Side-chain replacements in a minibinder against DNA polymerase III subunit epsilon

The target is DNA polymerase III subunit epsilon from Streptomyces, or possibly one domain of it.

Target sequence: MAWHQELMVGFDLETTGTDPREARIVTAAVIEVRDGQVLGRREWLADPGVEIPADAVAVHGISTARATAEGHPADRVADSLADVLTTYWKTGVPVVAYNAAFDLTLLSAELHRYGLPSLRERLGGLDPAPVVDPYTIDRWADRYRRGKRNLEAVCAEYGVALDSAHDAGADALAAARLACAIAVRHPKVAALGPAELHLRQIEWYAAWAADFQSFLRRKGEADAVVDATWPVREFTAATP

Starting binder sequence: SEERIKELINEAFEILAEWSEEKESYKEARSAWLSGSFSRSFASDILRAIMNFASSPDVYDEVKDNIDQLVELLK

Backbone model:
Amino acid sequence: MAWHQELMVGFDLETTGTDPREARIVTAAVIEVRDGQVLGRREWLADPGVEIPADAVAVHGISTARATAEGHPADRVADSLADVLTTYWKTGVPVVAYNAAFDLTLLSAELHRYGLPSLRERLGGLDPAPVVDPYTIDRWADRYRRGKRNLEAVCAEYGVALDSAHDAGADALAAARLACAIAVRHPKVAALGPAELHLRQIEWYAAWAADFQSFLRRKGEADAVVDATWPVREFTAATP
Amino acid sequence: SEERIKELINEAFEILAEWSEEKESYKEARSAWLSGSFSRSFASDILRAIMNFASSPDVYDEVKDNIDQLVELLK
Repeated sequence: MAWHQELMVGFDLETTGTDPREARIVTAAVIEVRDGQVLGRREWLADPGVEIPADAVAVHGISTARATAEGHPADRVADSLADVLTTYWKTGVPVVAYNAAFDLTLLSAELHRYGLPSLRERLGGLDPAPVVDPYTIDRWADRYRRGKRNLEAVCAEYGVALDSAHDAGADALAAARLACAIAVRHPKVAALGPAELHLRQIEWYAAWAADFQSFLRRKGEADAVVDATWPVREFTAATP
Repeated sequence: SEERIKELINEAFEILAEWSEEKESYKEARSAWLSGSFSRSFASDILRAIMNFASSPDVYDEVKDNIDQLVELLK
């Protein structure tokens, strides 16, 4: 049976910002999906311990006041989320996240910030795997398609419903369904087992990062570095 | 060819409009392109401006193909 017809979990974060090494979790969702059907749902609201900037509030609708009043302690949310994800990885269940390097790097930074065991430590020294990232896969499989590649645009392209963009639960479910739709449209993706698809995404992301770095240097940013690491970006490359 | 270079530049400005149309530097570059006389040197100057607008990953991904073709044609 192809991987997209078996159990997977959709994963998404809504956050305080766009730098995954500094941003904090505001909401998180993990949605169990089989054959496009929801089997289970977990959602978190965190008190991030910092003000949520107005531009982030405009995106996801969670105010600092609400997060402070109703959110759980940020360290407990990060710890719980890491335990949930690593439990799925230990049983071979793919974790699906749109632009996964953002969310998994952000979670890794949160774990480090609170002195909690890393994803790798929770996995007995193994890397988080398998990860399925529809953003990386779509960019490789259909690289010449014009238009934006945000979640909304790609869902529209593949005919996947997205009812409440920038809601962690809706986005997590849409990411899982999008992974399935991509596999249906692209037999070369469907034919890879989850472990092999994970390794191919490492290669695809690295090739993209190298190309973009070369471009930035050609345009005059001689010292430009684009982190080629996926699905967790190099956390310690810029800080010890 | 000249026609192909113009086509690629026009397309690049269309793509960039979704990201940059409100920026004064974008308006200036687009206006200069539309009002200028074609030459390979002028097209190369416009290509450099286009590359400067493509400094984020998402913008670059969308306009990369036009940039790569223009670089090759303007060698």

All structures here are computed, and every effect on binding is a prediction that has not been tested by experiment.

The first variant makes two replacements in the binder, M51L and K64R. In the starting design, M51 rests against the target's F215 and K219, and K64 forms a salt bridge with its D211. The pair is predicted to be harmful. L51 keeps only the F215 contact, R64 leaves D211 to lie against the target's R143, and binder Y60 loses its hydrogen bond to D211. Trading an attraction for two neighboring positive charges is a plausible cost, though the shorter leucine may contribute. The starting design remains the parent, the best design so far and the one on which the next variant is built.

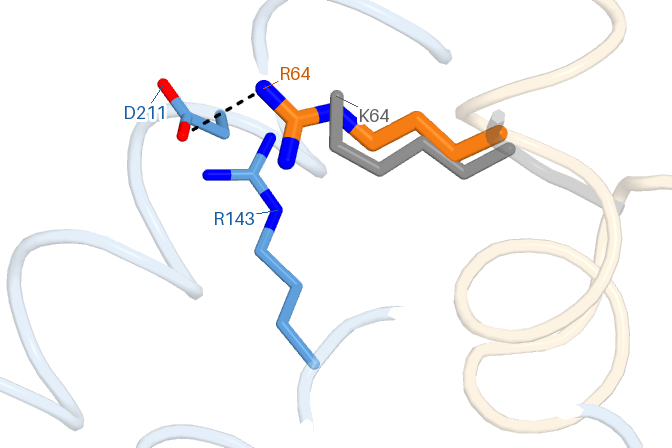
K64R beside target R143 and D211, with the old side chain in gray, the new one in orange and target residues in blue. Throughout, dashed lines are the polar contacts of just the one model drawn; the text counts only contacts that most of the models share.

Next come P57A and Y60Q. Binder P57 sits against the target's W208 and F212, while Y60 touches F212 and F215 and hydrogen-bonds to D211. This variant is predicted to bind far worse and is dropped. It has no reliable placement on the target, so its contacts cannot be read. Both replacements remove a ring from an aromatic surface, which probably costs much of the nonpolar packing.

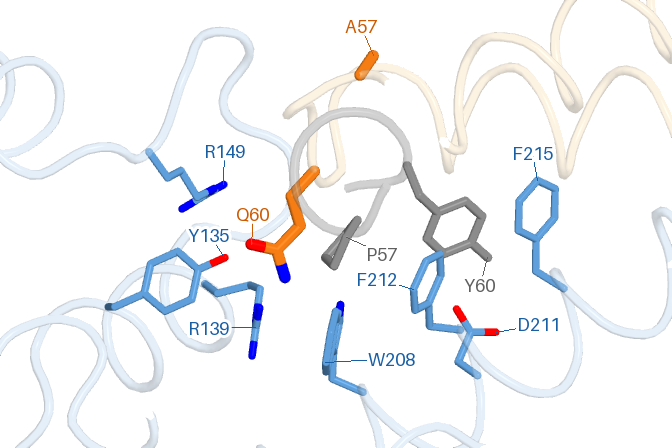
P57A and Y60Q laid onto the parent's pose, near target residues including W208, D211, F212 and F215.

E62D and I67L both preserve the character of the side chain. Binder E62 hydrogen-bonds to the backbone of target G147, and I67 leans on target F215. Together they are predicted to be neutral, and the parent stays. D62 keeps the G147 bond and adds a backbone hydrogen bond with target R146, while L67 still meets F215. Each new residue seems able to do its predecessor's job.

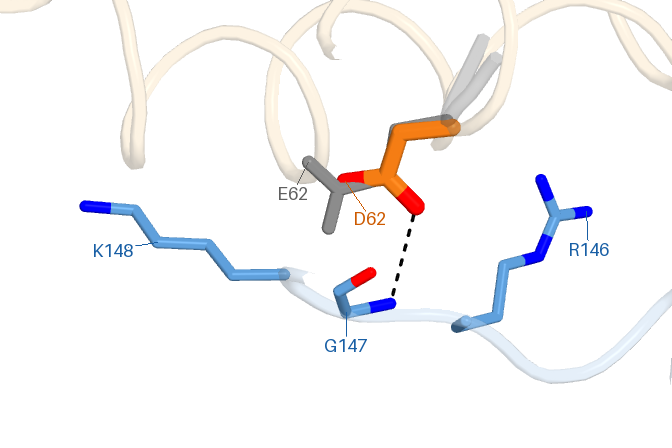
E62D next to target R146, G147 and K148.

N52V changes a binder residue that only grazes target K219, and its companion Y60A removes the tyrosine that contacts target D211, F212 and F215. The result is far inferior by the score and is set aside. The model finds no convincing bound arrangement. Alanine can supply neither the ring nor the hydroxyl of tyrosine, a likely explanation, although valine is also a poor helix former and the two effects are not separated.

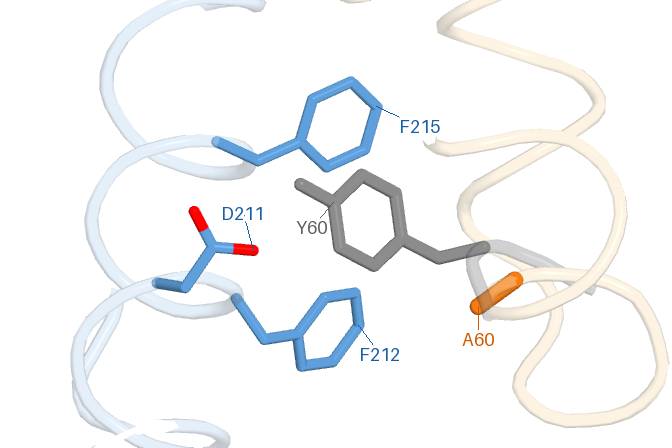
Y60A laid onto the parent's pose, with target D211, F212 and F215.

Another variant combines S56E with I67L. Binder S56 lies in a loop at the fringe of target F212, and I67 touches target F215. The combination is predicted to be harmless but brings no gain, so it is not kept. E56 remains at the fringe, L67 holds the F215 contact, and binder S55 picks up a hydrogen bond to target K219. Leucine again appears to be an adequate substitute at position 67.

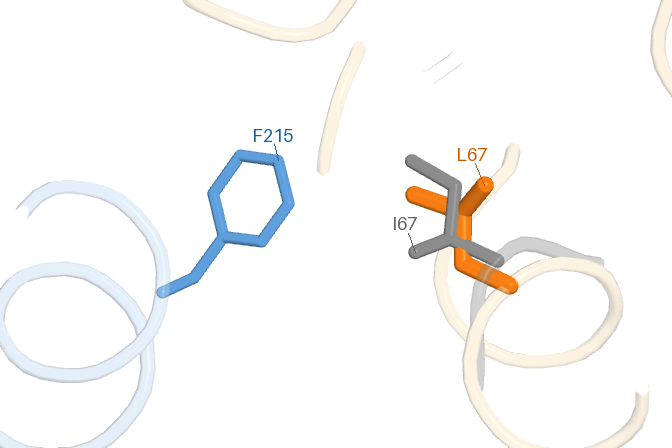
I67L beside target F215.

K23E reverses the charge of a binder loop residue that has no lasting contact with the target. The modelled interaction stays about as strong, and the parent is unchanged. E23 finds no partner either, which probably explains the indifference. Elsewhere, binder S55 gains a hydrogen bond to target K219 while binder Y60 loses one to target D211.

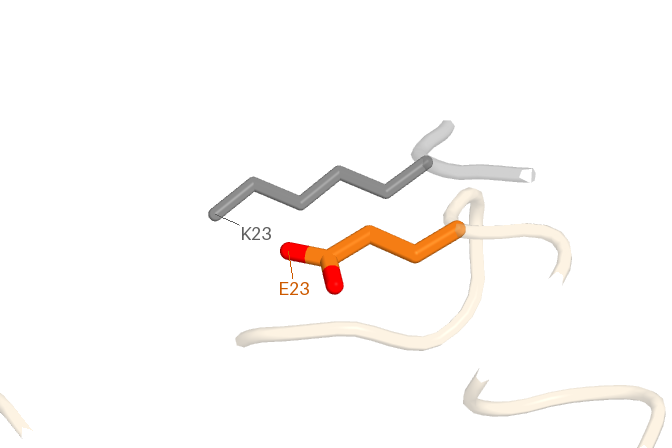
K23E, with no target residue near enough to draw.

N52H and A54Q sit around the end of the binder's third helix, where N52 brushes target K219 and A54 lies against target F215. They are predicted to be strongly deleterious, and neither is retained. No dependable pose emerges. Glutamine may be too large for the space alanine fills beside F215, but the histidine could also be responsible.

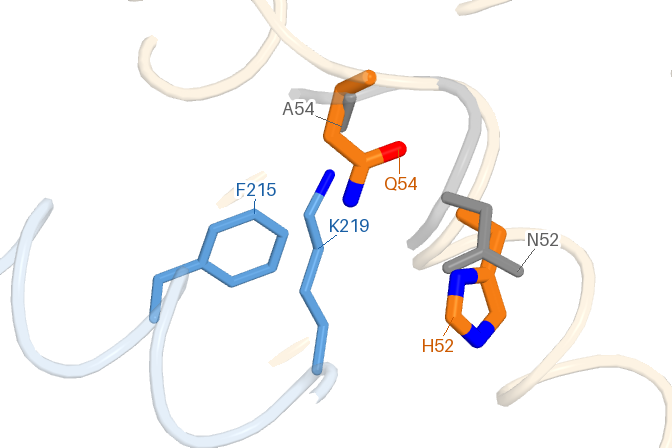
A54Q and N52H with target F215 and K219.

M51L returns, now with D61R. Binder M51 contacts target F215 and K219, while D61 forms a salt bridge with target R139 and both touches and hydrogen-bonds to W208. The modelled interaction gets much weaker, and the variant is discarded. Its position on the target is uncertain. An arginine facing R139 would turn attraction into repulsion, though M51L was also part of an earlier losing pair and cannot be cleared.

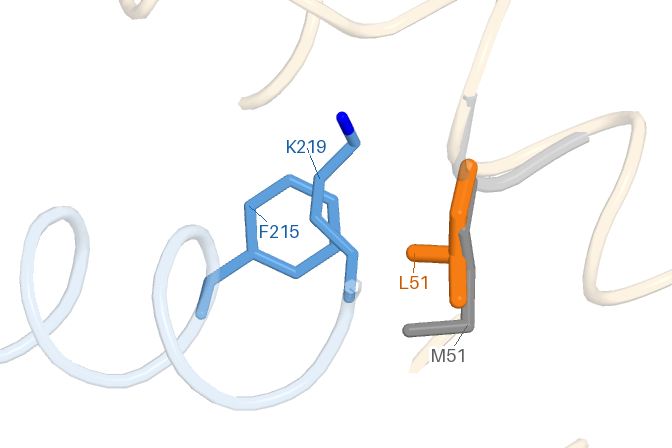
M51L laid onto the parent's pose, beside target F215 and K219.

The next variant joins R48Q to E62D. Binder R48 has no stable partner on the target, and E62 meets the backbone of target G147. This design is predicted to bind far better and becomes the parent, carrying both replacements forward. Q48 hydrogen-bonds to the backbone of target K219, and D62 preserves the G147 contacts. The new bond, along with the removal of a positive charge near a target lysine, could explain the gain. E62D was neutral in an earlier pairing, but neither replacement is tested alone.

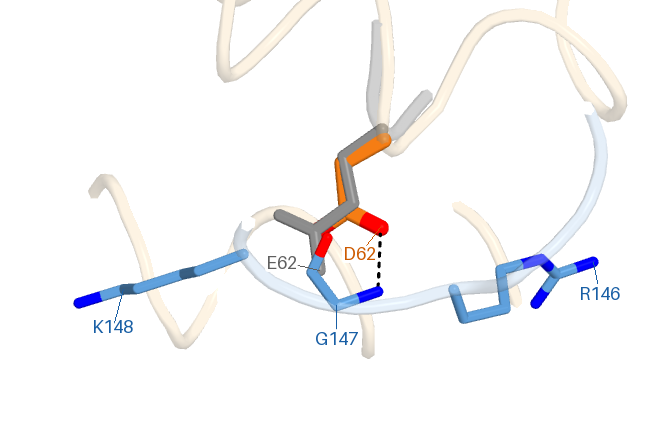
E62D with target R146, G147 and K148.

N10D and K23E add negative charge at two binder positions that do not steadily engage the target. The variant is level with the parent by the score and is not adopted. Neither acid finds a partner, and a hydrogen bond from binder N66 to target R146 disappears. Although the site is rich in basic residues, negative charge placed away from them seems to offer little.

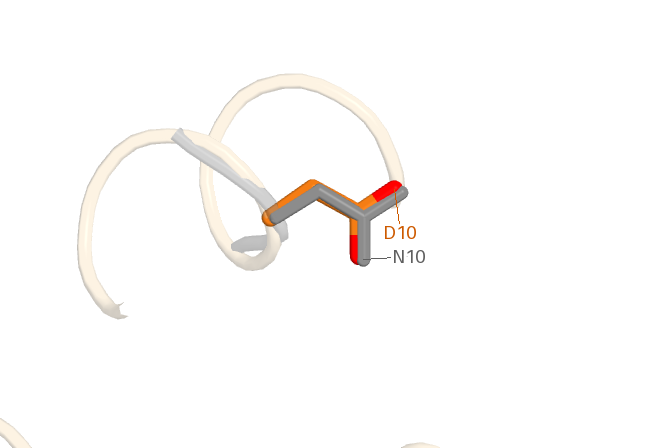
N10D, with no target residue close enough to be shown.

Y60H, on its own, changes the binder tyrosine that lies against target D211, F212 and F215 and hydrogen-bonds to D211. It is predicted to be very harmful, so the tyrosine stays. H60 still touches both phenylalanines but loses D211, and neighboring binder D61 loses its salt bridge to target R139, among other shifts. A smaller aromatic ring is apparently not enough. Tyrosine's reach and hydroxyl may help seat this whole stretch of helix.

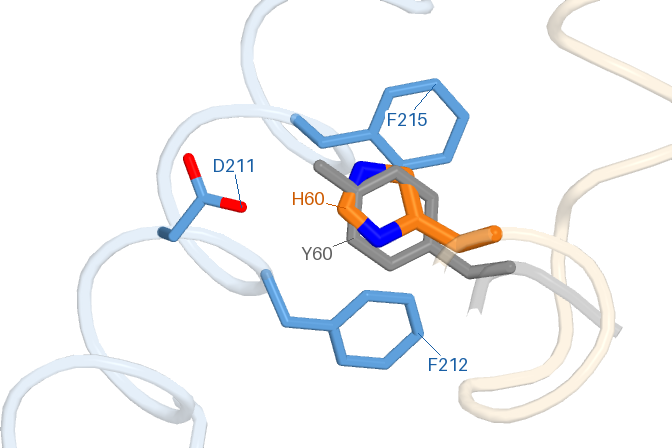
Y60H among target D211, F212 and F215.

D65Y puts an aromatic ring in place of a binder aspartate that rests on target Y144. The modelled interaction gets much stronger, and this variant becomes the parent. Y65 also lies against Y144, and now binder K64 presses on target R143 and Y144 while binder D68 hydrogen-bonds to Y144. Binder D61 gives up its packing against target W208, and N66 its bond to target R146. A broad ring probably suits Y144 better than a small charged group does, and may help its neighbors close in.

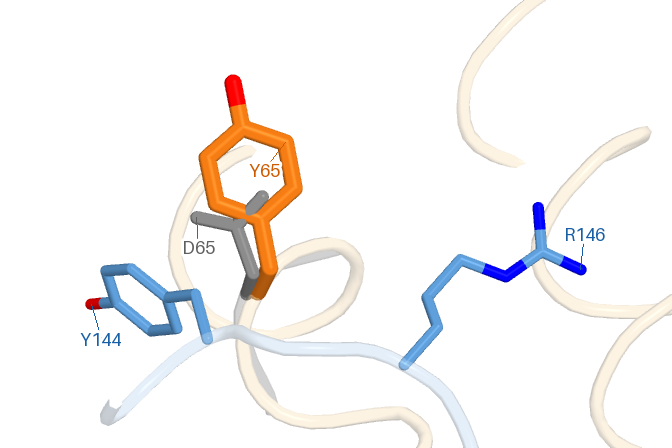
D65Y near target Y144 and R146.

S56E is then paired with V71E. Binder S56 only skims target F212, and V71, farther along the fourth helix, makes no consistent contact. The pair is predicted to be beneficial, and both pass into the new parent. E56 stays marginal, whereas E71 forms a salt bridge with target R218. That charge pair is a plausible source of the gain, since glutamate has the reach and charge that valine lacks, but no variant isolates it.

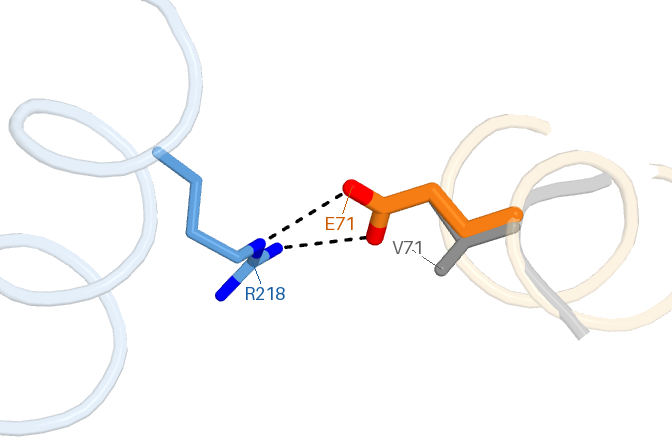
V71E and target R218.

K64R and Y65R place arginines side by side. Binder K64 bridges to target D211 while lying against R143 and Y144, and Y65 also touches Y144. The variant is inferior by the score and is left behind. R64 keeps the lysine's contacts this time. R65 still reaches Y144 but brings its charge near target R146, and binder D68 no longer nestles against Y144. Repulsion and the missing ring may both matter, though a cost from K64R cannot be excluded.

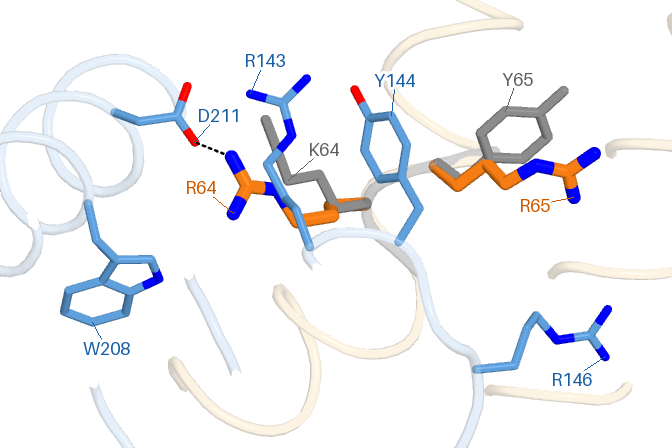
K64R and Y65R with target R143, Y144, R146, W208 and D211.

Y60M and K64E alter both binder partners of target D211. Y60 also contacts target F212 and F215, and K64 contacts target R143 and Y144. The variant is predicted to bind much worse, and the parent stands. With no trustworthy pose, the reason can only be inferred: methionine lacks the hydroxyl that bonds to D211, and glutamate would confront that aspartate with another negative charge.

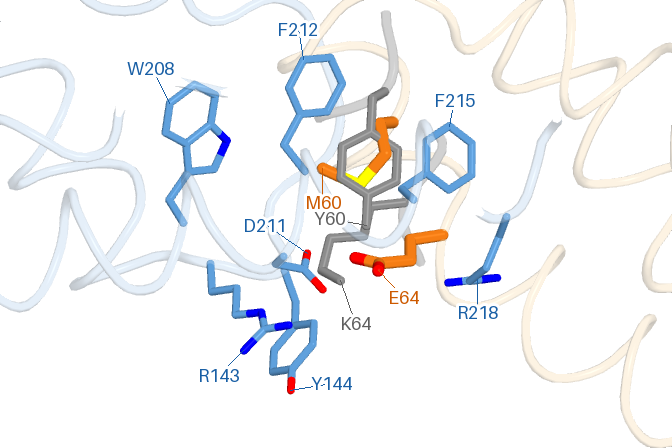
Y60M and K64E amid target residues including R143, Y144, D211, F212 and F215.

S55Q lengthens a binder loop residue that, in the current parent, hydrogen-bonds to target K219. The replacement is predicted to be neutral and is not carried forward. Q55 keeps that bond, lies along K219 and adds a hydrogen bond to target E221. The extra contacts do not explain the flat result, though polar bonds at an exposed edge may be worth little more than the bonds to water they displace.

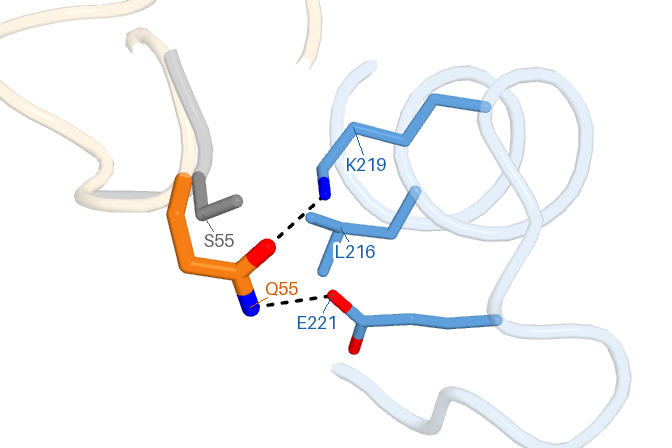
S55Q near target L216, K219 and E221.

D61N removes a charge while keeping nearly the same shape. In the parent, binder D61 forms salt bridges with target R139 and R143 and a hydrogen bond with W208. The change is predicted to be highly deleterious, and aspartate is retained. N61 still bonds to W208, but both salt bridges vanish. Binder D62 also loses its bond to target G147, and K64 its packing against target R143 and Y144. This strongly suggests that the negative charge itself matters here.

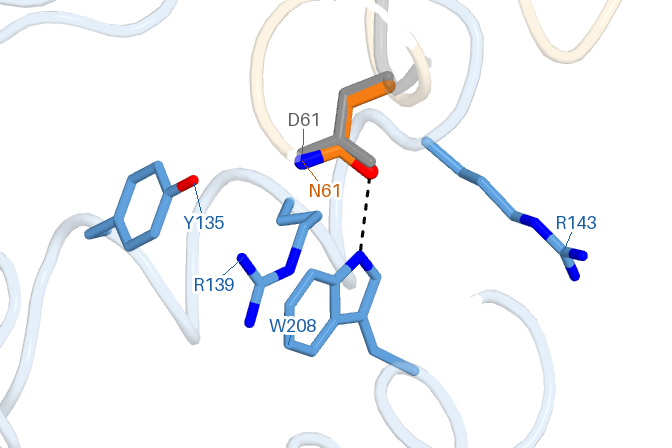
D61N with target Y135, R139, R143 and W208.

Y65V exchanges the binder tyrosine resting on target Y144 for a small, branched side chain. The modelled interaction gets weaker, so Y65 stays. V65 still touches Y144, but binder K64 and D68 both lose hold of it, and a new salt bridge from D68 to target R218 does not make up the difference. Aspartate, arginine and valine all reach Y144 from this position, so tyrosine's advantage probably lies in its broad surface and the neighboring contacts it supports.

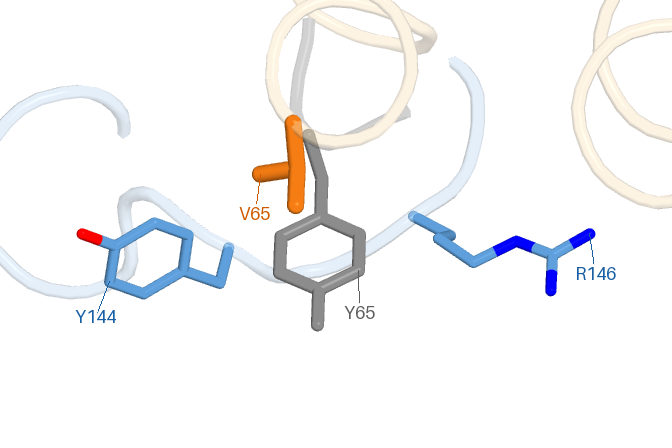
Y65V beside target Y144 and R146.

The best design overall carries R48Q, S56E, E62D, D65Y and V71E. It is predicted to bind far better than the starting design, and its interface is modelled with confidence.

Final binder sequence: SEERIKELINEAFEILAEWSEEKESYKEARSAWLSGSFSRSFASDILQAIMNFASEPDVYDDVKYNIDQLEELLK

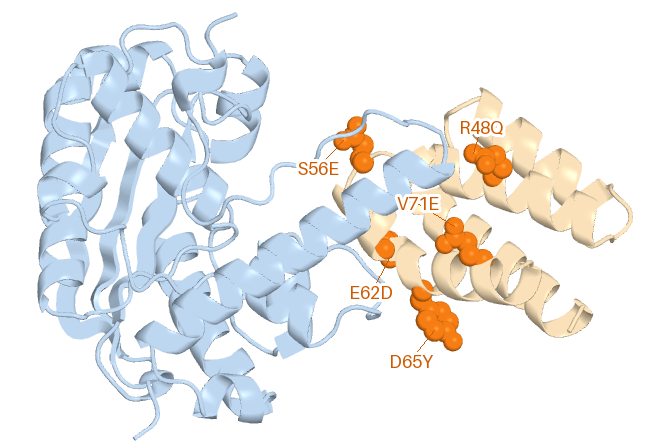
The final complex, with the target in pale blue, the binder in pale orange and side chains that differ from the start as orange spheres.

The predictions favor a binder that covers the target's aromatic residues and places acids directly opposite its arginines, mostly from the fourth helix. Single replacements give the clearest evidence at three binder positions. Position 60 favors tyrosine, which lies on target F212 and F215 while bonding to D211. Position 61 favors a negatively charged aspartate facing target R139 and R143. Position 65 favors a large ring such as tyrosine against target Y144.

Support for the surrounding positions comes from paired replacements and is less certain. The favored design keeps nonpolar M51, A54, P57 and I67 on the target's W208, F212 and F215 patch, with leucine tolerated at 67. It has lysine at 64 for target D211, an acid at 62 for the G147 backbone, glutamine at 48 for the K219 backbone and glutamate at 71 for R218.

The predictions argue against shrinking binder Y60 or Y65 and against neutralizing D61. More tentatively, they disfavor bulk at position 54, an acid at 64, and arginine at 61, 64 or 65, close to the target's own arginines. Added charge away from the interface and extra hydrogen bonds at its rim bring no predicted benefit by themselves.